# Designing a minibinder for the phosphocarrier protein HPr

Target, HPr from Cutibacterium modestum: MIRSLVSVGLQASIHARVAAQVVLIASRFRSSAYVRSSGGTASLTQLADLLALDIDANDTIEILVDGSDEVMALEALTSFLENATPTKGHPYHEGHDH

Starting binder, 92 residues: MSIEEIEEIYEELVEILEENDIEGPDELLEEAADLPEDDDSIEERVARLIIILAAANDSIEDEEVKEQIDRIMERLARILLRLIARRARRRR

This is the structural model for those sequences.
């Protein structure tokens, strides 16, 4: 099992589209995947549970993945979440390419 | 009620897909014709519909159409959260 912390750059919360896309991405892998937030834990096979967490913008969430393809699954999920909803205005006010 | 709200959303979705010549999932039309009356089955149908729409939205190029579909997904998500709250009261 591996895990990664992800800072959510959503404007308000995880949108229905974003939540559904996360579920779709996780479904491509054999690993079990979960998200943990201040609101609790949800399996990424259960859209309803993910939406019920009510993850807000700028929340830090933890993605947990366990399975034979866990590294690739975690990379796909974190990459999507970090790019899905760029924060408004200055997500990179410290610079563009570092 | 929730069923009427879902039926209204189905009609709106079908209209959007037809007006834009988008091959919507055939399952949408079939599900609209026979909605279950059990809350748990409705919850599953709504969740599946949101996922199907997200997958379809990925292949749509027209930004205005994508936004319309996003709004439908948000309306369905609110219904789903309402159903989850009712289920928690009944069982857990």
């Amino acid at each position: 099992m591996i895990r990664s912390l992800v800072s959510v750059g959503l404007q308000a919360s995880i949108h229905a589209r974003v939540a559904a896309q996360v579920v779709l991405i996780a479904s491509r892998f054999r690993s079990s995947a979960y998200v943990r937030s201040s609101g609790g834990t949800a399996s990424l096979t259960q859209l309803a549970d993910l939406l019920a967490l009510d993850i807000d913008a700028n929340d830090t969430i933890e993605i947990l993945v366990d399975g034979s393809d866990e590294v690739m699954a975690l990379e796909a999920l974190t990459s999507f979440l970090e790019n899905a909803t760029p924060t408004k205005g200055h997500p990179y006010h410290e610079g563009h390419d570092h | 009620m929730s069923i009427e709200e879902i039926e209204e959303i189905y009609e709106e979705l079908v209209e959007i897909l037809e007006e834009n010549d988008i091959e919507g999932p055939d399952e949408l039309l079939e599900e609209a014709a026979d909605l279950p009356e059990d809350d748990d089955s409705i919850e599953e149908r709504v969740a599946r519909l949101i996922i199907i729409l997200a997958a379809a939205n990925d292949s749509i190029e027209d930004e205005e159409v994508k936004e319309q579909i996003d709004r439908i997904m948000e309306r369905l998500a609110r219904i789903l959260l309402r159903l989850i709250a009712r289920r928690a009261r009944r069982r857990r």

The site on HPr is mostly helical. One stretch includes Ala16, Arg17, Ala20, Gln21, Val23 and Leu24, with His15 in the adjoining loop. The other includes Leu47, Ala48, Asp49, Leu51 and Ala52. The surface is largely nonpolar, with a positive charge at Arg17 and a negative one at Asp49.

The binder approaches with helices 3 and 4. From helix 3, Ile50 and Ile51 meet the target's Leu47, and Ile51 also reaches its Ala20 and Leu24. From helix 4, Asp70 forms a salt bridge with the target's Arg17, and Met73 lies against that same arginine. Binder Glu74 hydrogen-bonds to the backbone of target Ala16, while binder Leu80, Leu81 and Ile84 cover target Ala48, Leu51 and Ala52.

Every structure and every verdict on binding here comes from computation, not from measurement. Each mutant is compared with its parent, the best design up to that point.

## M73I

Problem: What happens when Met73, in binder helix 4, becomes a branched isoleucine?

Solution: By the model, M73I is about as likely to bind as the parent. Methionine lies along the target's Arg17, whereas the shorter isoleucine rests on target Ala16. Binder Glu74 loses its hydrogen bond to the target backbone, and binder Ala47 picks up target Leu47. The gains and losses may roughly cancel. The parent stays.

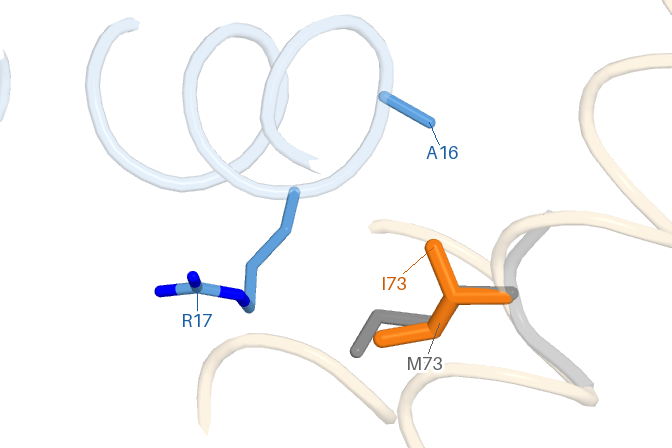
M73I near target Ala16 and Arg17, with the old binder laid onto the new pose; in the close-ups the old side chain is gray, the new one orange and target residues blue. The close-ups each come from a single predicted structure, whose polar contacts are dashed; the text follows the consensus of the predictions, so the two can differ.

## A77M

Problem: How does the design fare with methionine in place of Ala77 in helix 4?

Solution: A77M is computed to be strongly unfavorable. The parent's alanine only grazes the target's Ala16 and Leu51, and with methionine the model cannot place the binder reliably. There are thus no new contacts to interpret, but a reasonable inference is that the gap is too small for a long side chain. Ala77 is kept.

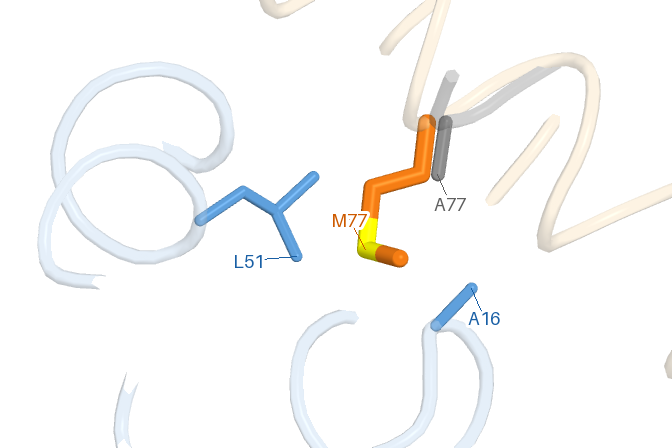
A77M with target Ala16 and Leu51.

## L81F

Problem: What does an aromatic ring do in place of Leu81 in helix 4?

Solution: The L81F mutant is less likely to bind, by the model. Leucine covers the target's Leu51 and Ala52, while phenylalanine keeps only Leu51. Elsewhere, binder Met73 leaves target Arg17 and the Glu74 hydrogen bond disappears. Binder Ala47 and Glu43 gain contact with target Leu47 and Ala48, respectively, but Glu43 also comes close to the like charge of target Asp49. The rigid ring probably shifts how the binder sits. Leucine stays.

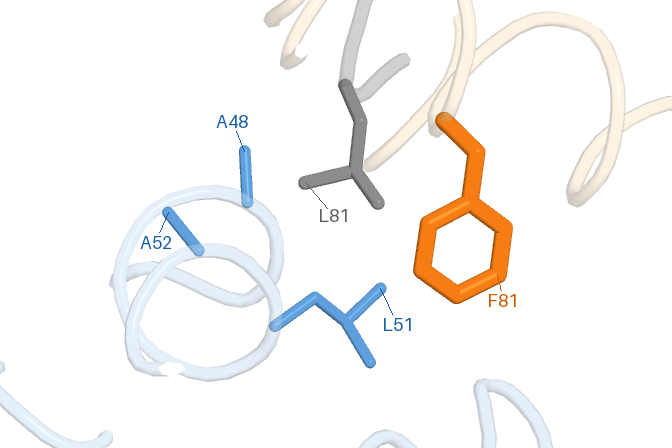
L81F with target Ala48, Leu51 and Ala52.

## I16L

Problem: Does it matter whether position 16, in binder helix 1, is isoleucine or leucine?

Solution: I16L is computed to be neutral. Neither isomer makes a lasting contact with HPr, and both are similarly hydrophobic. Binder Ala47 gains contact with target Leu47, with no evident benefit. The mutation is not carried forward.

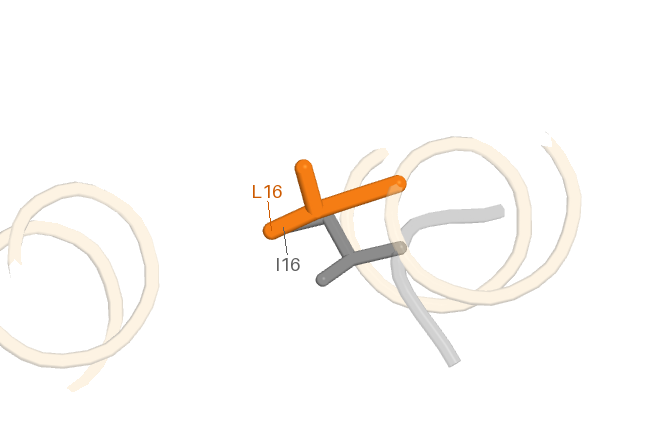
I16L, with no target residue close enough to be drawn.

## E37G

Problem: What follows when Glu37, in a binder loop, becomes glycine?

Solution: The model finds E37G about as likely to bind as the parent. The mutation removes a negative charge and allows more backbone freedom, but neither residue engages the target consistently. The contact between binder Ala47 and target Leu47 appears again, without changing the verdict. Glu37 remains.

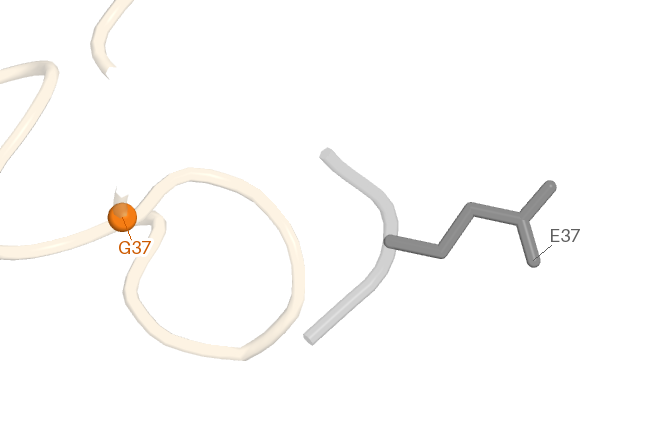
E37G, with the old binder laid onto the new pose and no target residue near enough to show.

## E74H

Problem: How does histidine compare with Glu74 in helix 4?

Solution: By the model, E74H is far less likely to bind. Glutamate rests against the target's Ala16 and hydrogen-bonds to its backbone, whereas the histidine mutant yields no trustworthy complex. A carboxylate on a flexible arm is a good partner for an exposed backbone NH, and a bulkier, mostly neutral ring presumably cannot fit the same way. Glu74 is retained.

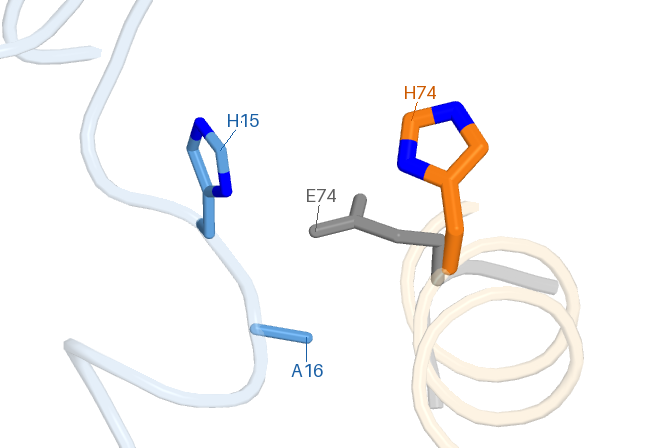
E74H with target His15 and Ala16, the mutant laid onto the parent's pose.

## M73T

Problem: What is the effect of a small, polar threonine in place of Met73?

Solution: M73T comes out as neutral in the computation. Like isoleucine, threonine trades methionine's contact with target Arg17 for one with target Ala16, and this time the Glu74 hydrogen bond survives. Both residues branch at the beta carbon, which suggests that a compact side chain can find an equivalent resting place here. The parent is unchanged.

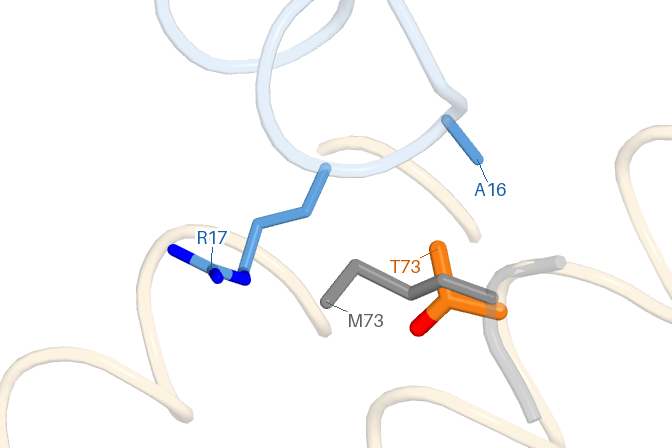
M73T with target Ala16 and Arg17.

## M73Q

Problem: And what if Met73 becomes glutamine, similar in length but polar at the tip?

Solution: M73Q is computed to be unfavorable. Glutamine still lies against the target's Arg17, and binder Ala77 settles onto target Ala16, but the Glu74 hydrogen bond is lost. That loss is unlikely to be the whole explanation, since M73I tolerates it. The amide may also be a poorer match than methionine for the nonpolar stem of the arginine. Met73 stays.

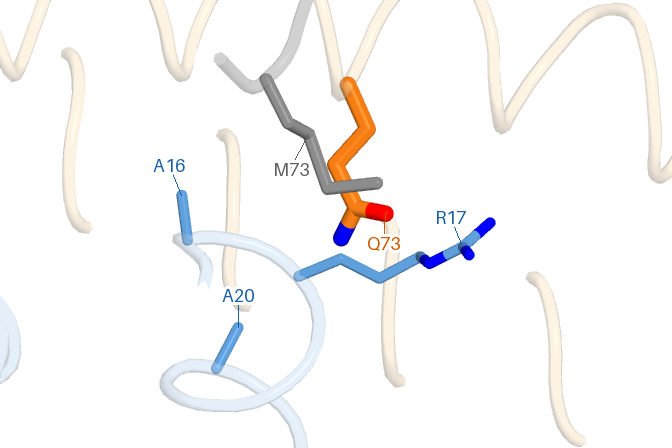
M73Q with target Ala16, Arg17 and Ala20.

## E43L

Problem: What comes of replacing the charged Glu43 in helix 3 with leucine?

Solution: E43L is neither more nor less likely to bind, by the model. Glutamate and leucine alike just brush the target's Ala48. The position seems too peripheral for a hydrophobic side chain to bury useful surface, and the mutation is left behind.

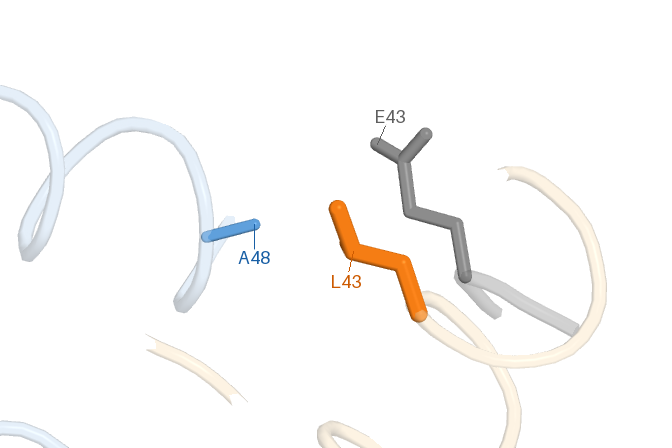
E43L with target Ala48.

## N57W

Problem: How does the binder respond when Asn57 in helix 3 becomes tryptophan?

Solution: N57W is computed to be favorable. Asparagine hardly reaches the target's Arg17, while tryptophan lies against it. A broad indole ring suits arginine, since it can cover the aliphatic stem or attract the positive charge through a cation–π interaction. Binder Ala47 also gains target Leu47, but that happens in neutral mutants too, so the ring is the likelier source of the gain. This mutant becomes the parent.

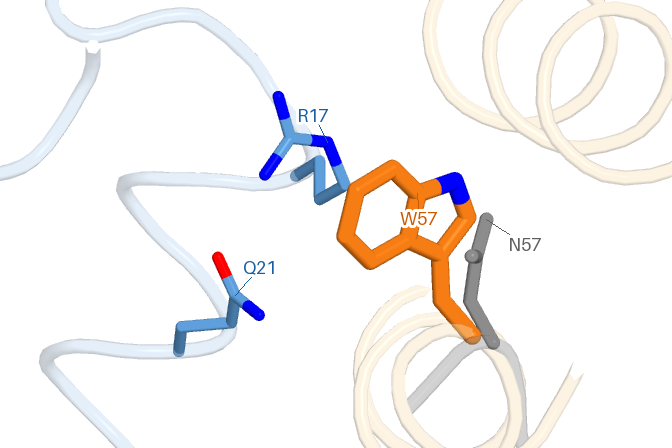
N57W with target Arg17 and Gln21.

## A77T

Problem: With Trp57 in place, what does threonine do at binder position 77?

Solution: The model rates A77T as less likely to bind. Where alanine lightly touches the target's Ala16 and Leu51, threonine presses against Ala16, and the Glu74 hydrogen bond to that residue is lost. As with methionine, the added bulk may be more than the space allows. Ala77 stays.

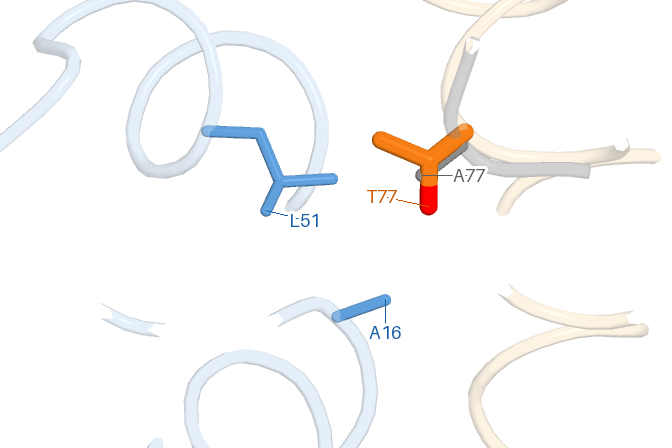
A77T with target Ala16 and Leu51.

## A47T

Problem: What about the same alanine-to-threonine change at position 47, in binder helix 3?

Solution: For A47T, the computed effect is essentially neutral. Threonine keeps alanine's contact with the target's Leu47, and binder Ile51 picks up target Ala20. There appears to be room for a slightly larger residue here, though no reward for it. The parent keeps Ala47.

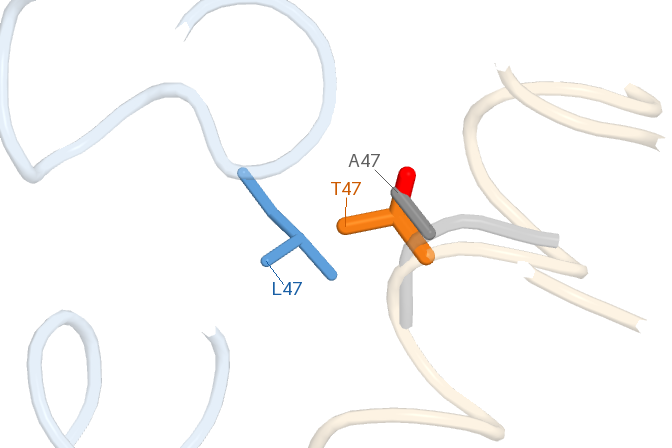
Binder mutation A47T with target Leu47.

## M73R

Problem: How does arginine perform in place of binder Met73?

Solution: M73R is much less likely to bind, by the model, which finds no dependable pose for it. Methionine sits against the target's Arg17, so an arginine here would probably bring two positive charges together and might compete for binder Asp70. Taken with glutamine, this suggests that long side chains with polar tips suit the position poorly. Methionine is kept.

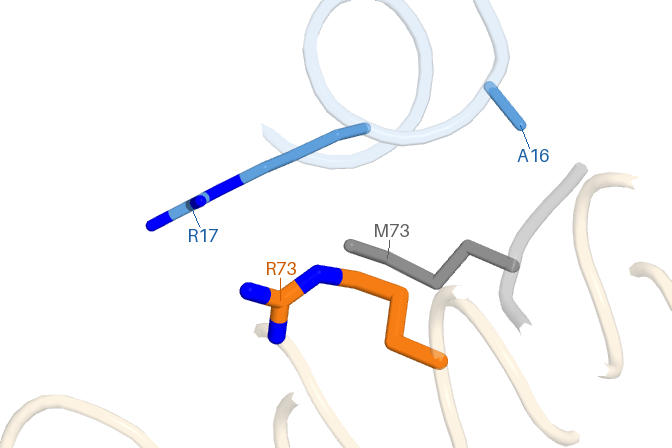
M73R with target Ala16 and Arg17.

## A77V

Problem: What happens with valine, threonine's nonpolar counterpart, in place of Ala77?

Solution: A77V is computed to be unfavorable. Valine turns alanine's glancing contacts with target Ala16 and Leu51 into full ones, yet the Glu74 hydrogen bond is again lost. Methionine, threonine and valine differ in polarity and shape, but all exceed alanine in size, so bulk is the likely problem. More contact at one position can cost an interaction nearby. Ala77 remains.

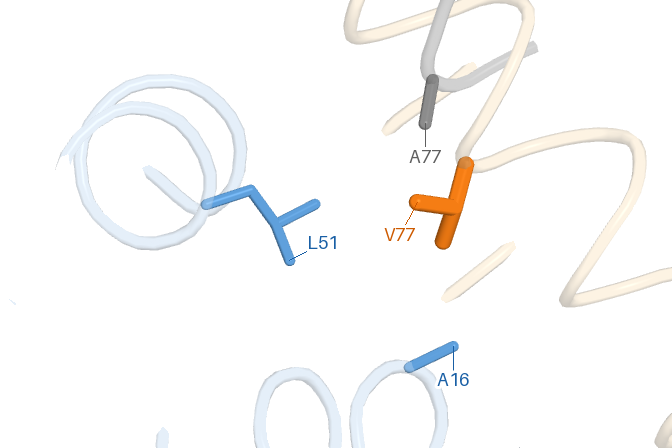
A77V with target Ala16 and Leu51.

## I51L

Problem: Does swapping Ile51 in binder helix 3 for leucine make a difference?

Solution: By the model, I51L is more likely to bind. In the current parent, isoleucine contacts the target's Val23, Leu24 and Leu47. Leucine holds these and adds Ala20. Because A47T also brings in Ala20 without a gain, the explanation probably includes shape: leucine branches farther from the backbone and may fill this hydrophobic patch better. It is also generally more at home in a helix. This mutant, carrying N57W and I51L, becomes the parent.

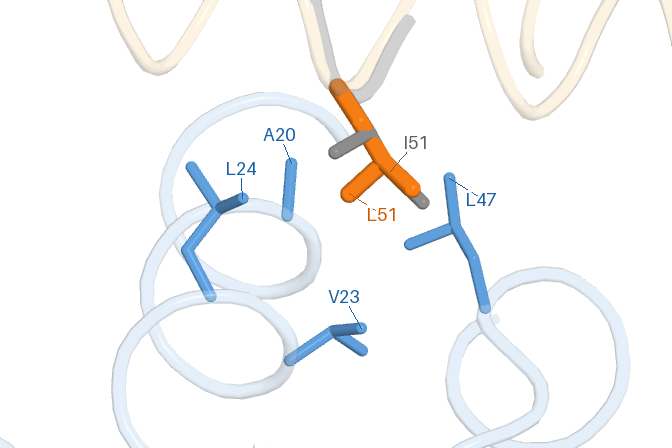
I51L with target Ala20, Val23, Leu24 and Leu47.

## R82K

Problem: What results from exchanging Arg82 in helix 4 for lysine, which keeps the charge?

Solution: R82K is computed to be unfavorable. Neither side chain has a persistent contact with HPr, so the interface contacts do not explain the result. Arg82 is retained.

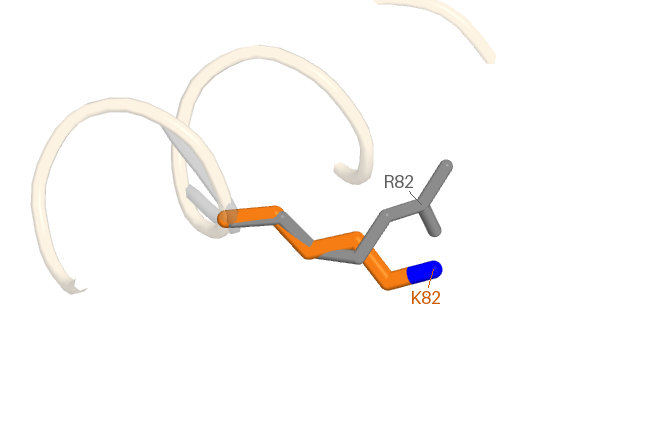
R82K, with no target residue close enough to be drawn.

## The resulting design

The best design carries N57W and I51L and, by the model, is far more likely to bind than the starting binder. Its interface is predicted with confidence. Alongside the original helix 4 interactions, binder Ala54 now meets target Ala20, and binder Leu80 reaches target Leu47 as well as Ala48.

Final sequence: MSIEEIEEIYEELVEILEENDIEGPDELLEEAADLPEDDDSIEERVARLILILAAAWDSIEDEEVKEQIDRIMERLARILLRLIARRARRRR

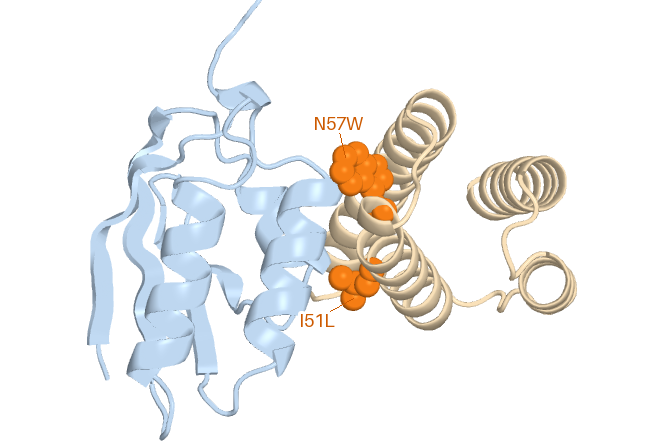
The whole final complex, with the target pale blue, the binder pale orange and the side chains changed by N57W and I51L as orange spheres.

## What this target wants from a binder

The predictions favor aliphatic side chains over HPr's hydrophobic surface. Leucine at binder position 51 spans target Ala20, Val23, Leu24 and Leu47, flanked by binder Ile50 and Ala54. Binder Leu80, Leu81 and Ile84 cover the target's Leu47 to Ala52 stretch, with leucine preferred to phenylalanine at 81. Of these positions, only 51 and 81 are tested by mutation.

Around target Arg17, the favored arrangement is an aromatic tryptophan at binder position 57, the Asp70 salt bridge, which is not itself tested, and methionine at 73, where compact isoleucine or threonine does about as well. At target Ala16, the predictions favor glutamate at binder position 74 for the backbone hydrogen bond, and a small alanine at 77.

They disfavor added bulk at 77, histidine at 74, and glutamine or especially arginine at 73. Lysine at 82 is also disfavored, for reasons the contacts do not reveal. The changes tried at binder positions 16, 37, 43 and 47 make little predicted difference.